The target is a YceI family protein from Corynebacterium.

Target sequence: MTQIVLQGDYDIDPDHTAVYIEARHAMVTKIRGVFDDWEGTFSVGENLHDLKLTATVRASSINTGVPPRDVHLRSADFLDVREYPEITFESTNAWLDDELHGKVEGTLTLKGIARHEVFTLTLGGADIDPFGKYRVGFEARTEINRRDYGVMFQTVLESGGVLVSDNVTIVIDGSIVYRDPEPESGAGEF

Starting minibinder sequence: EKLFEGINISEEEFEELVEKASERYGIDFSEVSYEDIQEAQEIAKKSRNFSELAIGLEKKFDESMAYYIELIFFEYALYMKER

All structures and binding effects described here are computed, and none has been measured.

The first candidate has leucine in place of Ile55 and phenylalanine in place of Tyr67, and on the matter of this pair, predicted binding suffers relative to the starting design. Originally, Ile55 in the binder's third helix rests against target Val28. Tyr67, in the fourth helix, lies against target His25, Pro68 and Arg69 and hydrogen-bonds to target His72. The candidate cannot be placed on the target with confidence. Phenylalanine lacks tyrosine's hydroxyl and leucine branches differently from isoleucine, but this comparison cannot separate the two effects. The starting design remains the baseline.

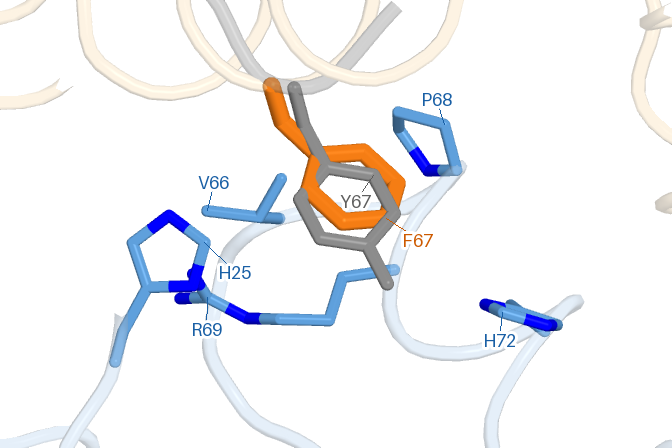
Phenylalanine in place of binder Tyr67, near target His25, Val66, Pro68, Arg69 and His72, with the old side chain in gray, the new one in orange and target residues in blue. Only one of the repeated predictions is pictured each time, with dashes for its possible hydrogen bonds; the discussion ignores those that don't recur across predictions.

With valine in place of Ile55, modelled binding to the target is about the same as for the baseline. Valine is one carbon shorter and no longer keeps a steady contact with target Val28, which suggests that this contact contributes little. The change is not retained.

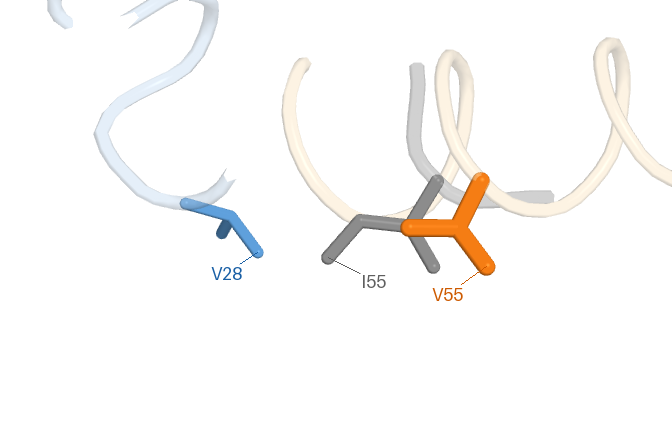
Valine in place of binder Ile55, shown with target Val28.

For isoleucine in place of Val18, the computed outcome is flat for binding. Neither side chain engages the target from this position in the binder's first helix. Elsewhere, binder Phe74 picks up a contact with target Leu163, to no evident benefit, and the baseline stands.

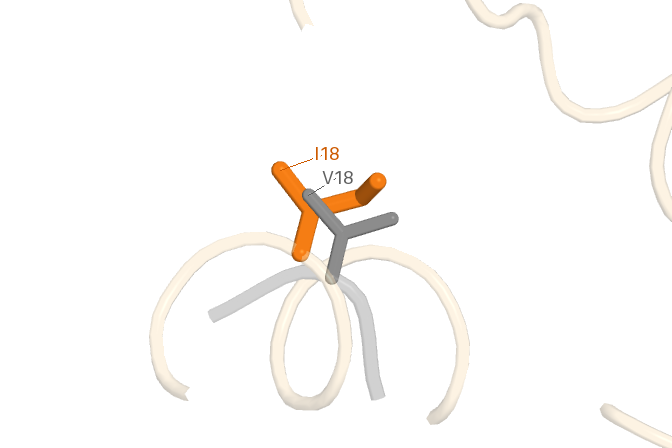
Isoleucine in place of binder Val18, with no target residue close enough to be drawn.

Proline in place of Glu70 is likely a large setback for binding. Glu70, in the binder's fourth helix, hydrogen-bonds to His25 on a strand of the target, whereas the proline candidate has no reliably modelled binding position. Proline cannot form that side-chain bond, and its lack of a backbone amide hydrogen may also distort a helix that supplies much of the interface. Glu70 is kept.

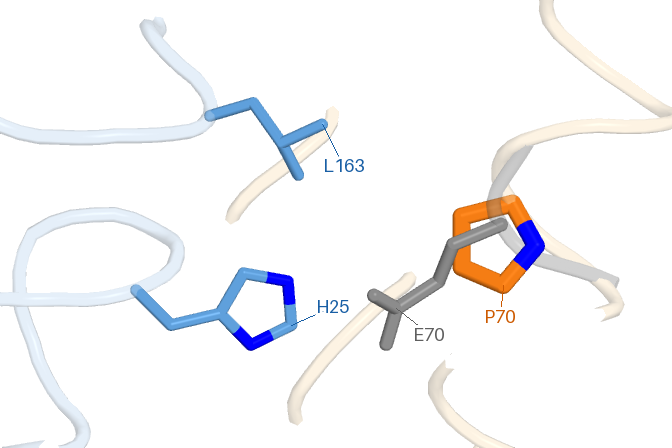
Proline in place of binder Glu70, shown with target His25 and Leu163.

Putting isoleucine in place of Ser51 should make binding tighter, according to the model. Ser51, in the binder's third helix, touches target Ala26 and hydrogen-bonds to its backbone. Isoleucine gives up that bond but stays against Ala26 and also reaches target Met27, Gly161 and Val162. These loop residues offer a largely nonpolar surface, and covering it with a branched hydrocarbon appears to be worth more than the serine's hydrogen bond. This candidate becomes the baseline.

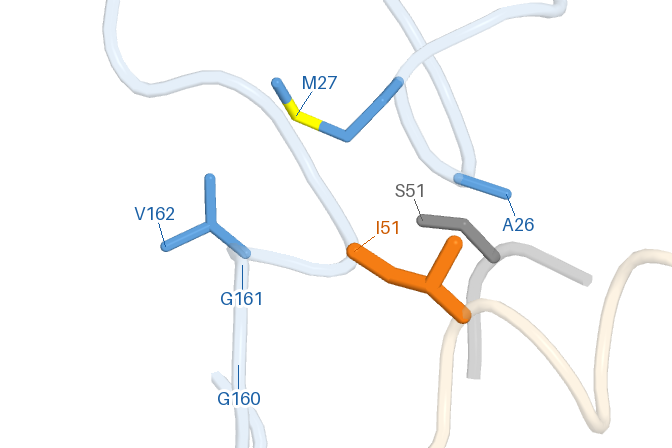
Isoleucine in place of binder Ser51, shown with target Ala26, Met27, Gly160, Gly161 and Val162.

According to the prediction, phenylalanine in place of Tyr67, this time alone, makes the binder much worse at holding the target. In the baseline, the tyrosine sits against Pro68, Arg69 and His72 in a helical part of the target and hydrogen-bonds to His72. With phenylalanine, the arrangement of the complex becomes uncertain. Because the side chains differ only by a hydroxyl, the bond to His72 probably helps fix the binder in position. Tyr67 is kept.

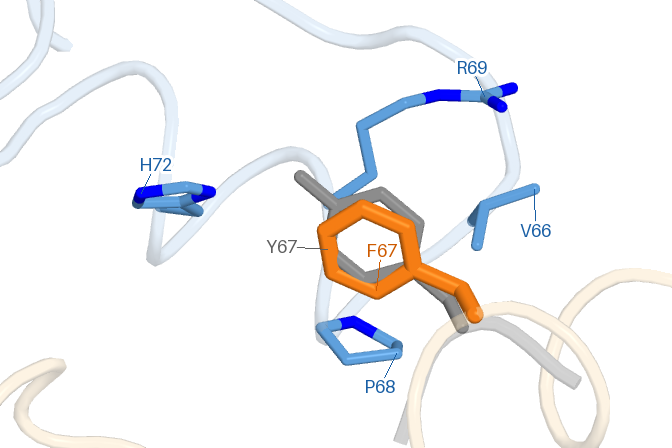
Phenylalanine in place of binder Tyr67, shown with target Val66, Pro68, Arg69 and His72.

As for glutamine in place of Leu71, predicted binding suffers greatly. Leu71, in the binder's fourth helix, only grazes target His72, and glutamine has no stable target contact, but the effects spread further. Binder Ile27 loses target His72, binder Ser64 loses target Pro68, and the hydrogen bond from binder Glu58 moves from target His25 to Thr29. Leucine may support the packing that positions these interface residues, a role for which a polar amide is poorly suited. The change is dropped.

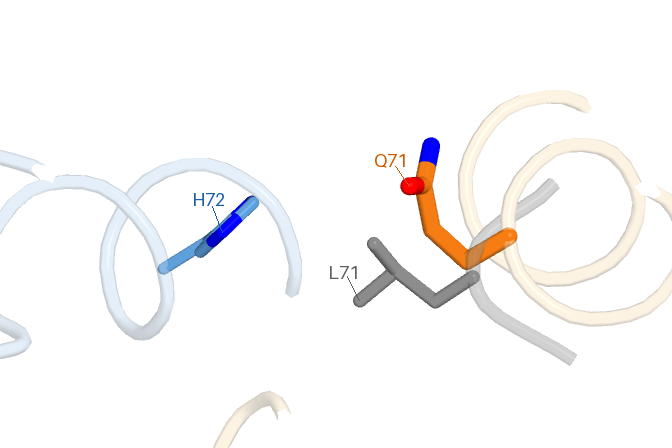
Glutamine in place of binder Leu71, shown with target His72.

With leucine in place of Tyr25, expected binding is about as strong as for the baseline. The tyrosine, in the binder's first helix, leans on target His72, while leucine merely brushes target Val71, His72, Ser75 and Asp77. Binder Arg24 gains a salt bridge to target Asp77, and binder Ser64 loses its contact with target Pro68. These shifts may offset one another, and the aromatic ring seems dispensable. The baseline is unchanged.

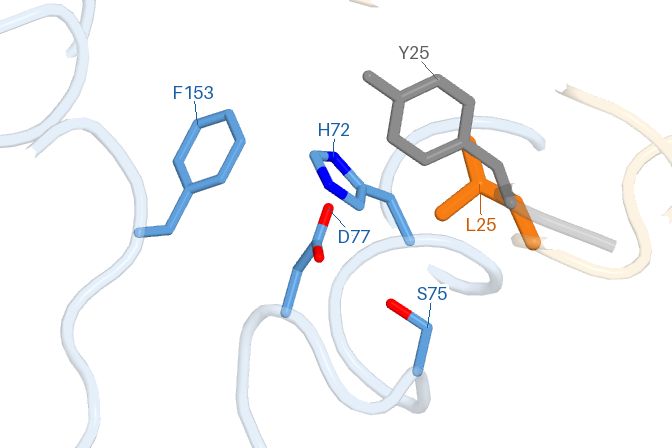
Leucine in place of binder Tyr25, shown with target His72, Ser75, Asp77 and Phe153.

For phenylalanine in place of Tyr67 together with asparagine in place of Leu78, the computed outcome is strongly negative for binding. The phenylalanine still lies against target Pro68 and Arg69, but both the packing and the hydrogen bond with target His72 are gone. Leu78, further along the binder's fourth helix, has no steady target contact, and asparagine there only skims target Leu157. Binder Ile51 also loses target Gly161. The change at position 67 is damaging enough alone to account for the result, so the role of asparagine is unresolved. Neither change is retained.

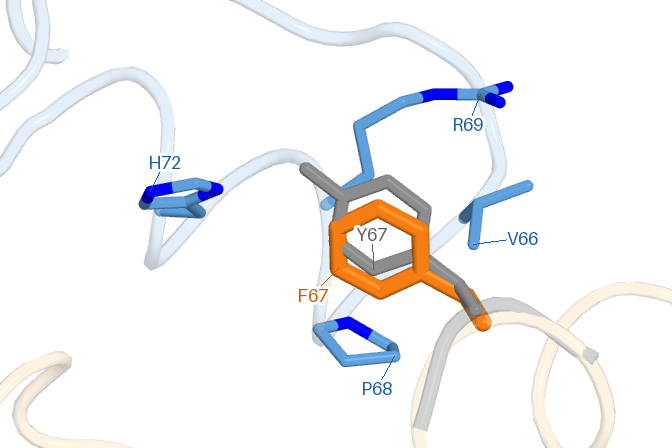
Phenylalanine in place of binder Tyr67, drawn with target Val66, Pro68, Arg69 and His72.

Tryptophan in place of Lys81 is likely a setback for binding. Lys81, near the end of the binder's fourth helix, makes only glancing contact with target Leu157. Tryptophan could in principle cover a leucine, but here it finds no lasting partner on the target. So small a difference in contacts does not explain the decline. Lys81 stays.

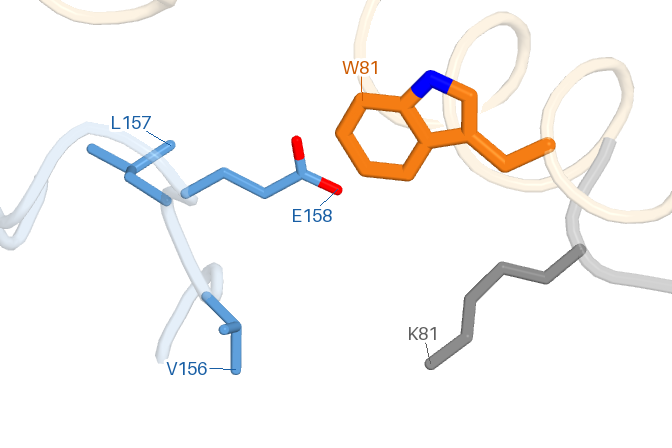
Tryptophan in place of binder Lys81, shown with target Val156, Leu157 and Glu158.

Introducing valine in place of Tyr25 should leave predicted binding essentially no different. Valine rests against target His72, as tyrosine does. The salt bridge between binder Arg24 and target Asp77 appears again, while binder Ala77 loses its contact with target Leu157. Together with the leucine result, this suggests that position 25 accepts nonpolar side chains smaller than tyrosine without gaining from them. The baseline stands.

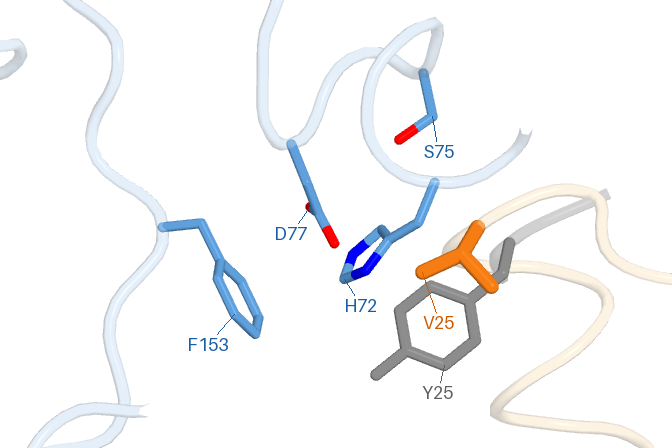
Valine in place of binder Tyr25, shown with target His72, Ser75, Asp77 and Phe153.

According to the prediction, tyrosine in place of Glu58 makes the binder better at holding the target. Glu58, in the binder's third helix, hydrogen-bonds to target His25, and tyrosine packs against that histidine instead. An aromatic ring offers the imidazole a broad surface and is less costly to remove from water than a carboxylate, either of which could explain the gain. This candidate, carrying Ile51 and Tyr58, becomes the baseline.

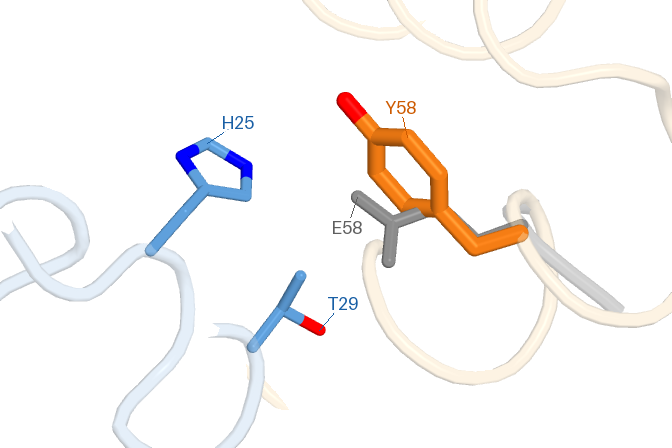
Tyrosine in place of binder Glu58, shown with target His25 and Thr29.

On the matter of isoleucine in place of Phe74 combined with lysine in place of Glu75, predicted binding improves. Phe74, in the binder's fourth helix, presses against target Phe153 and Thr155, which the smaller isoleucine touches only lightly. Neither glutamate nor lysine at position 75 holds a target contact. The new contacts arise elsewhere: binder Phe50 meets target Thr155, binder Glu70 meets target Leu163, and binder Arg24 forms its salt bridge to target Asp77. Less bulk at position 74 may let the target's loop settle against the binder, and lysine may ease repulsion between two acidic proteins. Neither change is tested alone, so the gain belongs to the pair, and both enter the baseline.

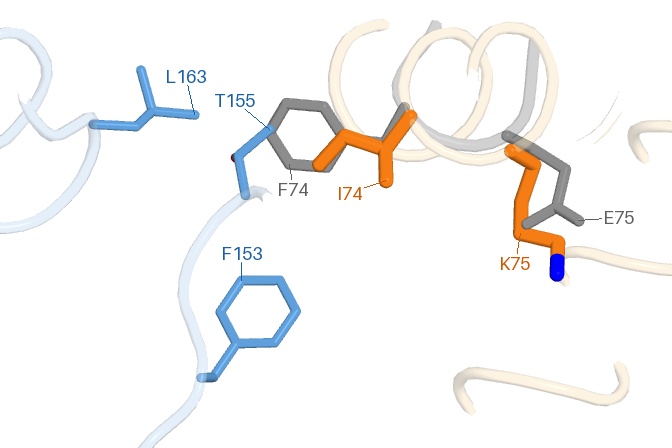
Isoleucine in place of binder Phe74 and lysine in place of binder Glu75, shown with target Phe153, Thr155 and Leu163.

With leucine in place of Tyr68, modelled binding roughly matches that of the baseline. Both side chains pack against target Pro68 from the binder's fourth helix, so nonpolar contact seems sufficient here, with no need for a ring or hydroxyl. Binder Ile55 gains a contact with target Val28, while binder Phe50 loses target Thr155. The change is not carried forward.

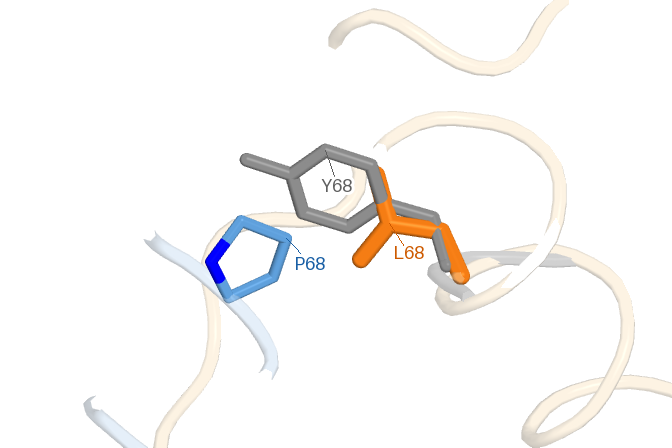
Leucine in place of binder Tyr68, shown with target Pro68.

For leucine in place of Tyr68 together with leucine in place of Ile69, the computed outcome is flat for binding. Leu68 again keeps the contact with target Pro68, and binder position 69 has no steady target contact with either side chain. Binder Ile51 gains target Leu163, and binder Phe50 again loses target Thr155. The conservative change at position 69 appears to add nothing, and the baseline is kept.

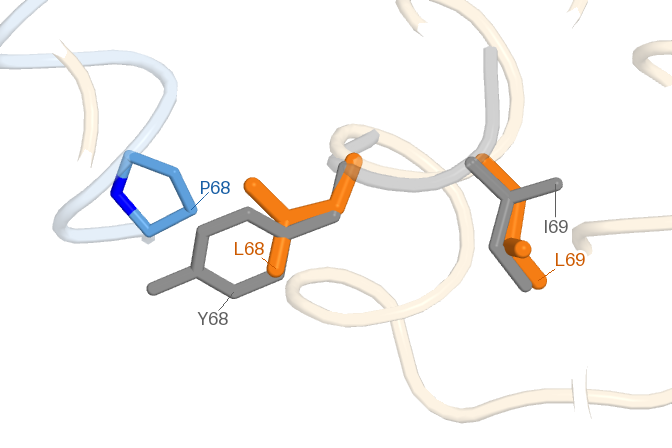
Leucine in place of both binder Tyr68 and binder Ile69, shown with target Pro68.

The best design has isoleucine in place of Ser51, tyrosine in place of Glu58, isoleucine in place of Phe74 and lysine in place of Glu75. It is predicted to bind far better than the starting design, and its interface is modelled with confidence.

Final minibinder sequence: EKLFEGINISEEEFEELVEKASERYGIDFSEVSYEDIQEAQEIAKKSRNFIELAIGLYKKFDESMAYYIELIFIKYALYMKER

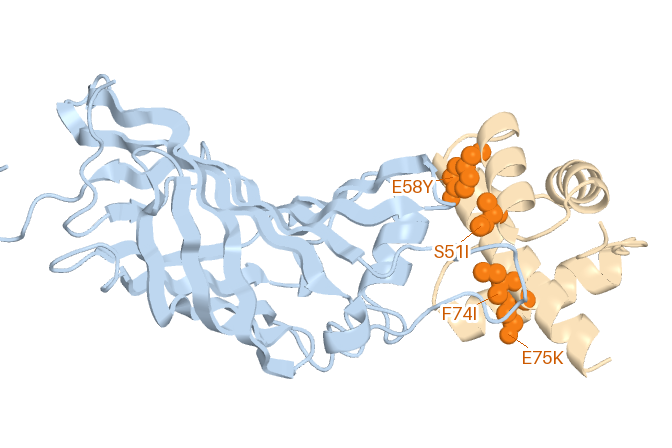
The whole final complex, with the target in pale blue, the binder in pale orange and the side chains that differ from the start as orange spheres.

The predictions favor a binder that engages the target's helical patch, its His25 and its nonpolar loops together. At the helical patch, they favor tyrosine at binder position 67, with its hydroxyl available to target His72. Around it, binder Ile27 covers target Pro68, Val71 and His72, and binder Glu63 and Arg24 form salt bridges to target Arg69 and Asp77, respectively. Target His25 is best served by an aromatic side chain at binder position 58 alongside a hydrogen bond from binder Glu70. The loops suit nonpolar side chains, with binder Ile51 against target Ala26, Met27 and Gly161, and binder Phe50 and Ala77 against target Leu157. Binder Ile74 and Lys75 are favored as a pair, while positions 25, 55 and 68 tolerate the smaller nonpolar residues tried there singly. The predictions argue against removing the hydroxyl of binder Tyr67, placing proline at position 70, replacing Leu71 with polar glutamine, or adding tryptophan at position 81.